# Fitting a nanobody to a charged helical surface

How can a binder cover the nonpolar parts of a mostly helical surface while satisfying the glutamates and arginine among them? That is the problem posed by this site on a putative pterin-4-alpha-carbinolamine dehydratase from a Marinimicrobia bacterium.

Target: MSCLSENEIQDRLLELNGWNFNENAVRKTFTFETYMESIGFINRLAEIAEEANHHPDMVVGWCRIDVAFTSHDQGGVTLACIQMAKAAESVL

Starting nanobody: QLQLVESGGGLVQAGGSLRLSCTASGSISTAGWFRQGPGKEREFVAYISGKFGTPYYADSVKGRFTISRDNAKNTLYLQMNSLKSEDTAVYYCAAFDAAYLAWDVWGKGTRVTVSS

Here is the predicted structure of the unmutated complex.
């Protein structure tokens, strides 16, 4: 499994809404009407990530979750990172 | 190839209850329910983790719906209580495949109509 080029990353992100490639990761900010809705999303994403053994970095703000996927082992964005971004969308 | 078959949909009055079943042709791990209402995109309803059996719910159904499974029968259930007209949708069973990092097995769906 190897890192994708920036062009490959950008092409794949066209299929996703609101994800961008920045600071060597694919990133999206999720916003919610209430704080507990955002925590619920964190828990749903965390369990899918644990099942997949591919975990995001997350920054938790007030009704706002910043999610980032990158491969620490490979030093960049892999196809698995893109698939995990899709998985995060699936449990909103 | 794994196959999922939903059943239990139908017409029910608001405030009523309905139980959906999803029978798998083989062993399932993380599995769940999604729904698509008229003119809407498909949305997450609930899933149950394969490893620990922990249920997770969309906020719109929390407290009203309960997901469960019987591993011996390869069957997933969705108990729907206090139904609202907004719950009208085709309900799909799906299985998450960690090898593909995706919900890649889907049933054909079962229709639930909640009348007011």
């Amino acid at each position: 499994m190897s890192c994708l080029s920036e062009n490959e990353i950008q092409d794949r992100l066209l299929e996703l809404n609101g994800w961008n490639f920045n600071e060597n990761a694919v990133r999206k900010t999720f916003t919610f009407e209430t704080y507990m809705e955002s925590i619920g999303f964190i828990n749903r994403l965390a369990e899918i990530a644990e099942e997949a053994n591919h975990h995001p970095d997350m920054v938790v703000g007030w009704c706002r979750i910043d999610v980032a996927f990158t491969s620490h082992d490979q030093g960049g964005v892999t196809l698995a990172c893109i698939q995990m971004a899709k998985a995060a969308e699936s449990v909103l | 190839q794994l196959q999922l078959v939903e059943s239990g949909g139908g017409l029910v009055q608001a405030g009523g209850s309905l139980r959906l079943s999803c029978t798998a042709s083989g062993s399932i791990s993380t599995a769940g329910w999604f729904r698509q209402g008229p003119g809407k995109e498909r949305e997450f309803v609930a899933y149950i983790s394969g490893k620990f059996g922990t249920p997770y719910y969309a906020d719109s159904v929390k407290g009203r719906f309960t997901i469960s499974r019987d591993n011996a029968k390869n069957t997933l259930y969705l108990q729907m209580n206090s139904l609202k007209s907004e719950d009208t949708a085709v309900y799909y069973c799906a299985a998450f495949d960690a090898a593909y990092l995706a919900w890649d097995v889907w049933g054909k769906g079962t229709r639930v109509t909640v009348s007011s």

Every binding verdict here, like every structure, comes from a computed prediction rather than a measurement. Each design is compared with the template, the best design so far, which begins as the starting nanobody. Numbering is sequential along each chain, not by an antibody scheme, and residues are the binder's unless marked as the target's.

## CDR2 and its neighbours

Q: Design 1 combines p.Tyr47Asn and p.Tyr56Thr, on either side of CDR2. What happens?

A: Predicted binding is reduced. In the template, Tyr47 lies against target Arg44, Glu47, Ile48 and Val91 and hydrogen-bonds to that arginine's backbone. Tyr56 covers target Asn43, Arg44 and Glu47, hydrogen-bonding to the glutamate. The variant cannot be placed reliably, perhaps because the smaller side chains cover too little helix.

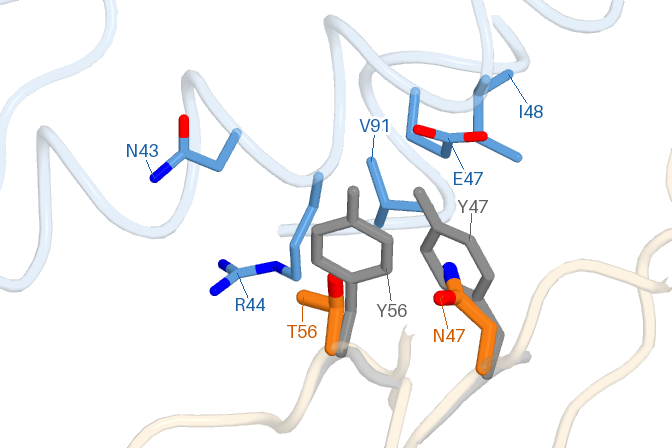
Edits p.Tyr47Asn and p.Tyr56Thr are overlaid on the template's pose, with old side chains gray, new ones orange, and target Asn43, Arg44, Glu47, Ile48 and Val91 blue. These views use one predicted model apiece and draw its polar contacts as dashes; the text goes by what most predictions agree on, which may be fewer bonds.

Q: How does design 2, with p.Ser49Ile and the CDR3 edit p.Tyr100Asn, fare?

A: It has reduced predicted binding and an uncertain pose. Ser49 hydrogen-bonds to target Glu47, which isoleucine's side chain cannot do. Tyr100 bonds to target Gln83 through its backbone, so the serine seems the likelier loss.

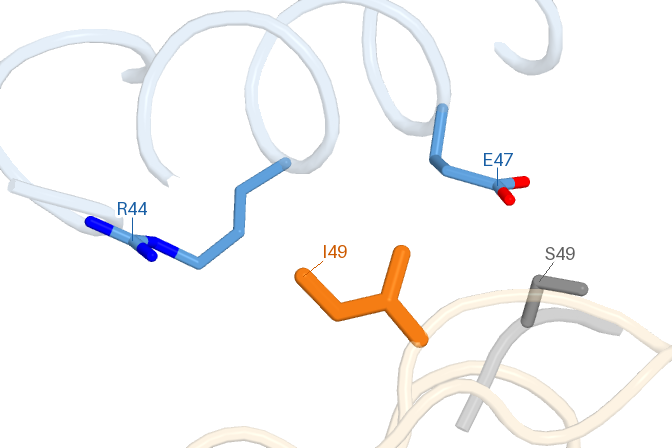
Edit p.Ser49Ile is shown beside target Arg44 and Glu47.

Q: What follows from p.Lys51Trp and p.Trp103Tyr in design 3?

A: Predicted binding falls. Lys51 only grazes target Glu50 and Glu51, while Trp103 in CDR3 hydrogen-bonds to target Ser90. With no dependable model of the variant, the contacts cannot say which edit is responsible.

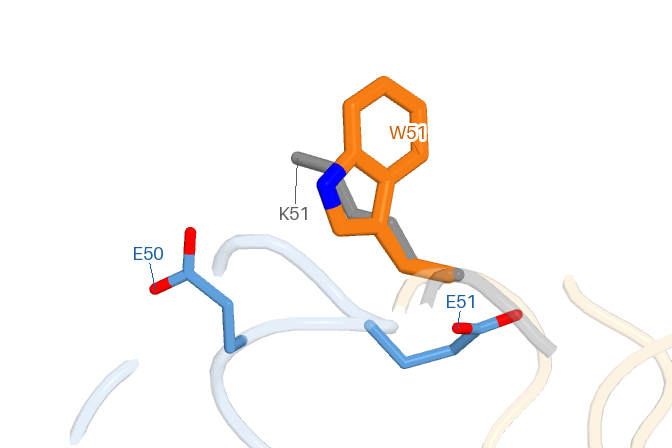
Edit p.Lys51Trp is overlaid on the template's pose near target Glu50 and Glu51.

Q: Design 4 pairs p.Ser29Gly in CDR1 with p.Tyr56Leu. What is the result?

A: Predicted binding is greatly improved, and this becomes the template. Gly29 gives up serine's hydrogen bond to target Glu51. Leu56 loses tyrosine's bond but still covers target Asn43, Arg44 and Glu47. Meanwhile, new hydrogen bonds join the Lys51 backbone to target Glu51 and Thr54 to target Glu47. Either edit may let CDR2 settle closer.

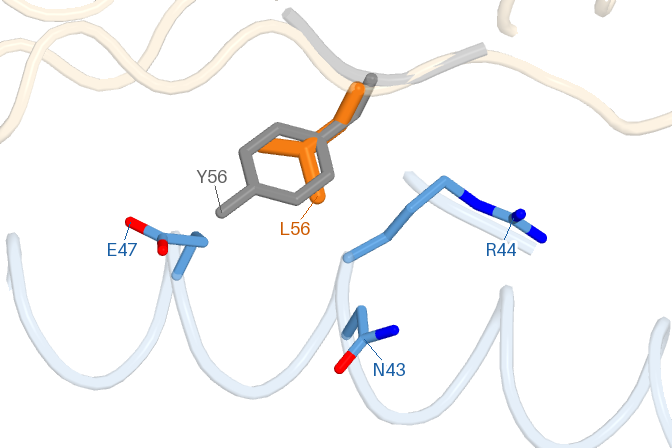
Edit p.Tyr56Leu is shown with target Asn43, Arg44 and Glu47.

Q: What does p.Lys51Val alone do in design 5?

A: It greatly reduces predicted binding, leaving no clear pose. Besides its backbone bond, Lys51 now forms a salt bridge with target Glu50. Short, branched, uncharged valine cannot replace that bridge and may also distort the loop.

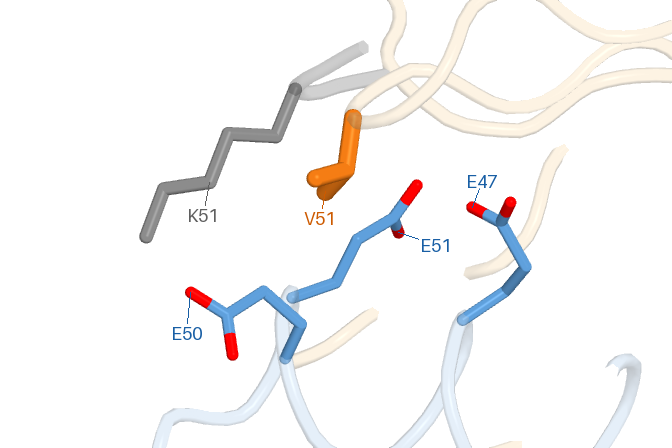
Edit p.Lys51Val appears with target Glu47, Glu50 and Glu51.

## CDR1 and CDR3

Q: Design 6 carries p.Thr30Ser and p.Leu101Met. How does it compare?

A: Predicted binding is sharply reduced. Thr30 both hydrogen-bonds to and rests against target Glu51, while Leu101 sits on target Ala52, Ala80, Gln83 and Met84. Both edits are conservative, yet the variant has no trustworthy pose to explain the loss.

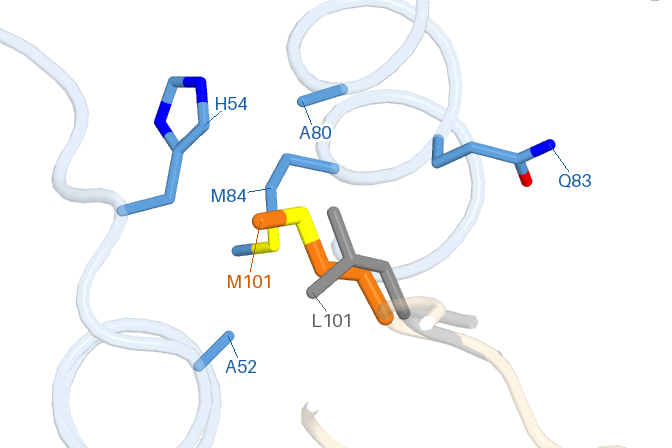
Edit p.Leu101Met is shown among target Ala52, His54, Ala80, Gln83 and Met84.

Q: What about p.Thr30Ser with p.Ala99Ser, in design 7?

A: The reduction in predicted binding is large, and the pose is unresolved. Ala99 has no consistent target contact, so suspicion falls on the lost methyl group of Thr30.

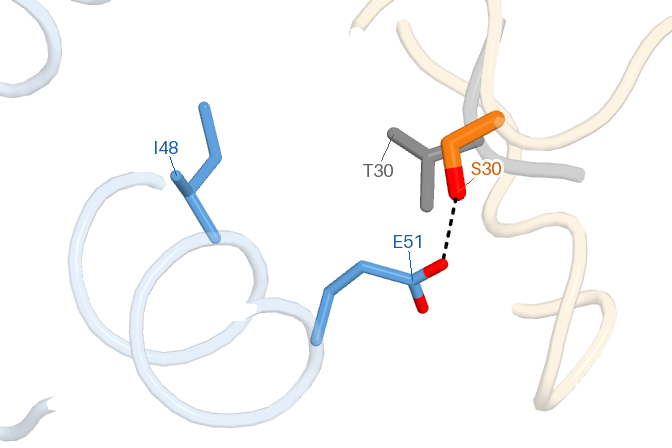
Edit p.Thr30Ser is shown near target Ile48 and Glu51.

Q: Design 8 joins p.Tyr100Leu to p.Leu101Met. What happens?

A: Predicted binding is improved, and both edits enter the template. Tyr100 by now only brushes target Gln83, whereas Leu100 makes a backbone hydrogen bond to it. Flexible Met101 keeps leucine's contacts and also reaches target His54, and the Gly50 backbone gains a bond to target Glu51. Neither edit can be credited alone.

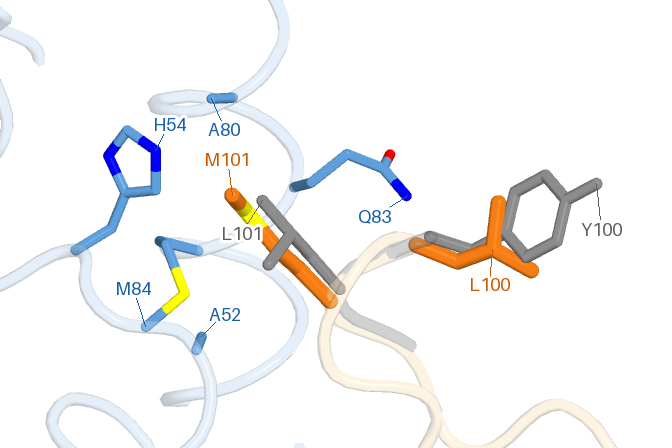
Edits p.Tyr100Leu and p.Leu101Met appear with target Ala52, His54, Ala80, Gln83 and Met84.

Q: How do p.Phe96Tyr and p.Met101Leu affect design 9?

A: They greatly reduce predicted binding, and no convincing pose emerges. Phe96 lies on nonpolar target Ile48 and Ala87, where an added hydroxyl may be buried without a partner. Reverting Met101, which touches target His54, could contribute too.

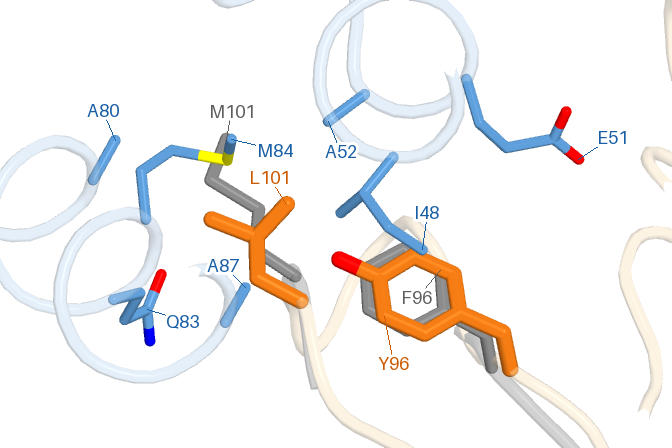
Edits p.Phe96Tyr and p.Met101Leu appear with target residues including Ile48, Ala52, Met84 and Ala87.

Q: Design 10 makes only p.Met101Ala. What is the effect?

A: Predicted binding is essentially unchanged, and the template stays. Alanine keeps contact with target Gln83 and Met84 but loses target Ala52, His54 and Ala80, suggesting that methionine's reach adds little here.

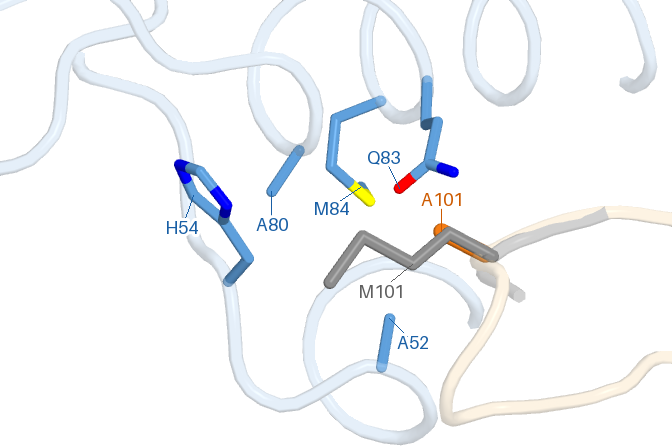
Edit p.Met101Ala is shown with target Ala52, His54, Ala80, Gln83 and Met84.

## Around the target's glutamates

Q: What does the CDR2 edit p.Phe52Ser do in design 11?

A: It improves predicted binding and is carried forward. Phe52 merely skims target Glu47, Glu50 and Glu51, whereas Ser52 hydrogen-bonds to target Glu47. A small hydroxyl probably suits these carboxylates better than a nonpolar ring.

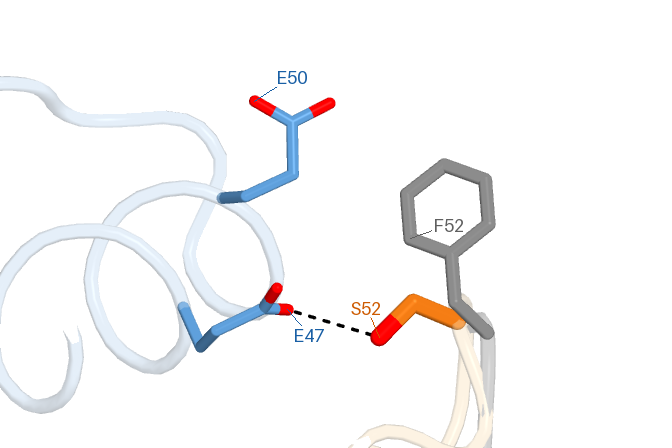
Edit p.Phe52Ser is shown beside target Glu47 and Glu50.

Q: Design 12 combines p.Thr30Ser and p.Met101Ala. How does it fare?

A: Predicted binding is greatly reduced. Ser30 keeps threonine's contacts with target Glu51, and Ala101 retains only target Gln83 and Met84. Elsewhere, Phe34 gains contact with target Ser90, but Tyr47 loses its hold on target Arg44 and Glu47. Together the edits may tilt the binder.

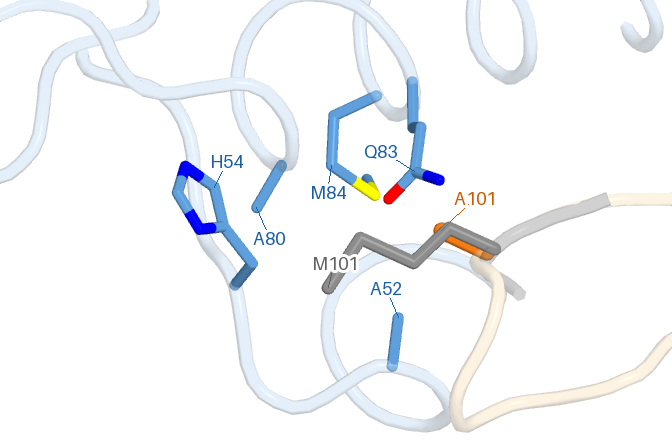
Edit p.Met101Ala appears among target Ala52, His54, Ala80, Gln83 and Met84.

Q: And design 13, with p.Thr30Ser and p.Ser52Phe?

A: Predicted binding drops steeply. Ser30 touches target Glu51 without the hydrogen bond, and Phe52 trades serine's bond to target Glu47 for contact with target Glu50. Lys51 regains its salt bridge but loses its bond to the target Glu50 backbone and its packing against target Glu51. Met101 also slips off target Ala52.

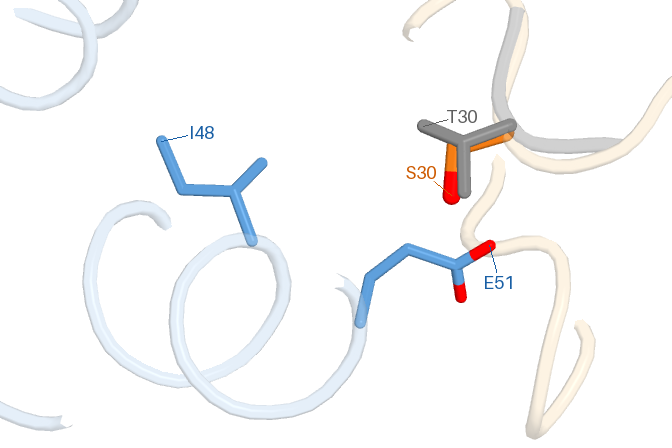
Edit p.Thr30Ser appears with target Ile48 and Glu51.

Q: Design 14 isolates p.Thr30Ser. What happens?

A: This edit alone reduces predicted binding. Ser30 touches target Glu51 but no longer hydrogen-bonds to it, and Lys51 loses the same contacts as in design 13. Threonine's methyl group plausibly steadies the fit here. The larger losses in designs 12 and 13 suggest that their second edits add to the cost.

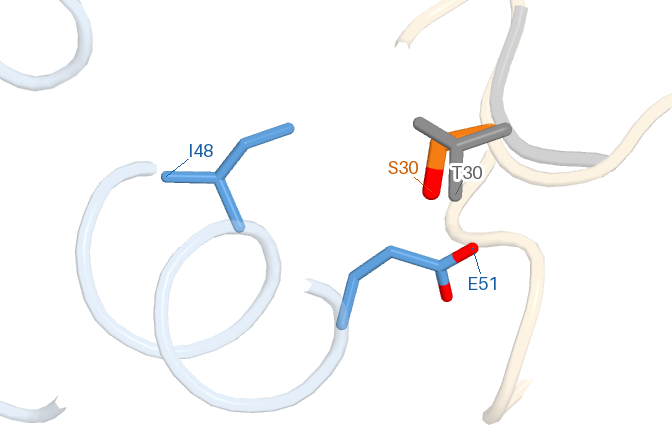
Edit p.Thr30Ser is drawn beside target Ile48 and Glu51.

## The CDR2 flanks and the CDR3 edge

Q: Design 15 introduces p.Gly50Arg and p.Leu56Arg. What is the outcome?

A: Predicted binding is reduced. Arg50 keeps the backbone bond to target Glu51, while Arg56 keeps leucine's contacts and adds a salt bridge to target Glu47. These contacts do not explain the loss, though crowding or repulsion from target Arg44 might.

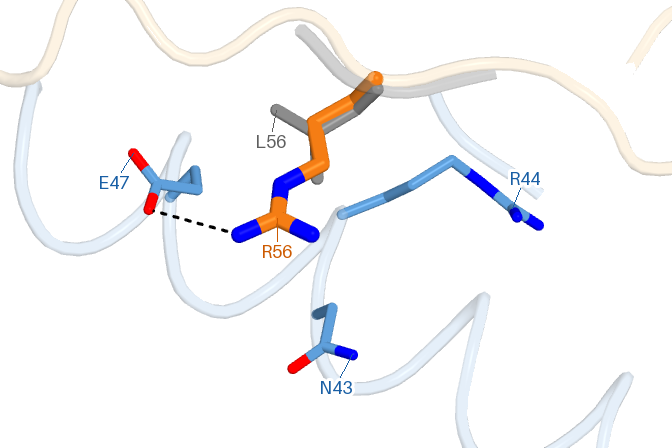
Edit p.Leu56Arg is shown with target Asn43, Arg44 and Glu47.

Q: What does p.Ala102Thr do in design 16?

A: It leaves predicted binding about the same and is not kept. Either residue scarcely reaches target Gln83, and Met101's lost contact with target Ala52 appears to cost little.

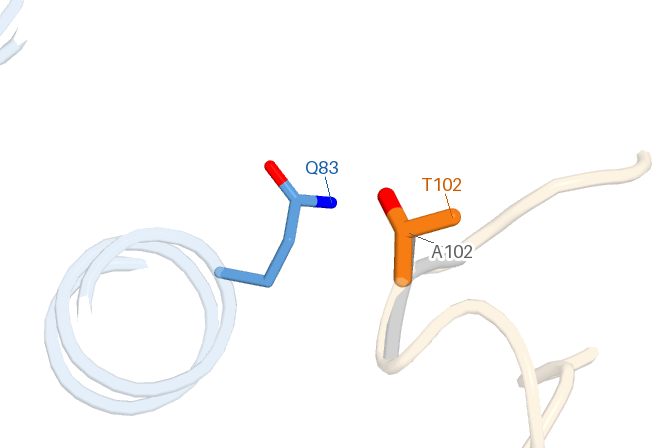
Edit p.Ala102Thr is shown near target Gln83.

Q: How does design 17 fare with p.Tyr47Ile and p.Lys51Asn?

A: Its predicted binding is reduced. Tyr47 spans the helix and hydrogen-bonds to the backbone of target Arg44 and Ile48, which isoleucine hardly reaches. Asn51 only grazes target Glu51, without lysine's hydrogen bonds. Ser52 also loses its bond to target Glu47, and Trp103 its contact with target Ile48, suggesting a wider loosening.

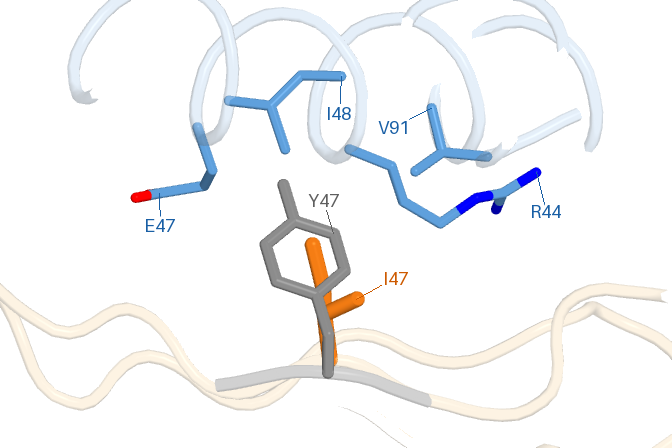
Edit p.Tyr47Ile appears with target Arg44, Glu47, Ile48 and Val91.

## The whole interface

The best overall is design 11, with greatly improved predicted binding over the start. It carries p.Ser29Gly, p.Phe52Ser, p.Tyr56Leu, p.Tyr100Leu and p.Leu101Met.

Final nanobody: QLQLVESGGGLVQAGGSLRLSCTASGSIGTAGWFRQGPGKEREFVAYISGKSGTPLYADSVKGRFTISRDNAKNTLYLQMNSLKSEDTAVYYCAAFDAALMAWDVWGKGTRVTVSS

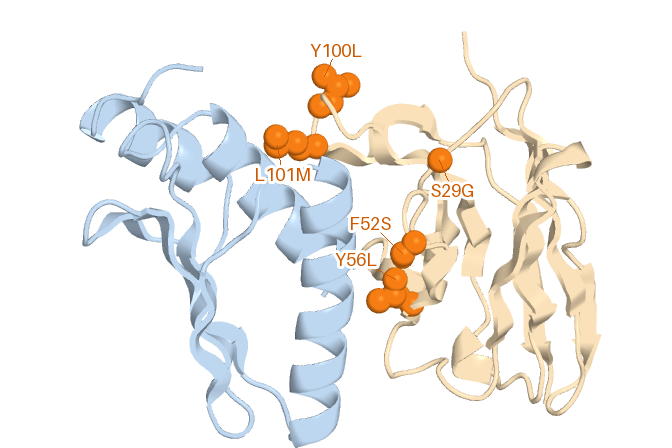
The final complex shows the target in pale blue, the binder in pale orange and the side chains that differ from the start as orange spheres.

The predictions favor hydrogen-bond donors around target Glu47, Glu50 and Glu51: threonine at 30, serines at 49 and 52, lysine at 51 and the CDR2 backbone. They favor aromatic Tyr47, Phe96 and Trp103 around target Ile48, and leucine at 56 against target Asn43, Arg44 and Glu47, although these positions are only ever edited alongside others. Leu100 and Met101 meet the patch around target Gln83, where alanine at 101 is tolerated as a lone edit.

They disfavor serine at 30, valine at 51 and phenylalanine at 52. Paired edits also caution against shrinking Tyr47, adding a hydroxyl to Phe96, or placing arginines at both 50 and 56, however acidic the neighbouring surface looks.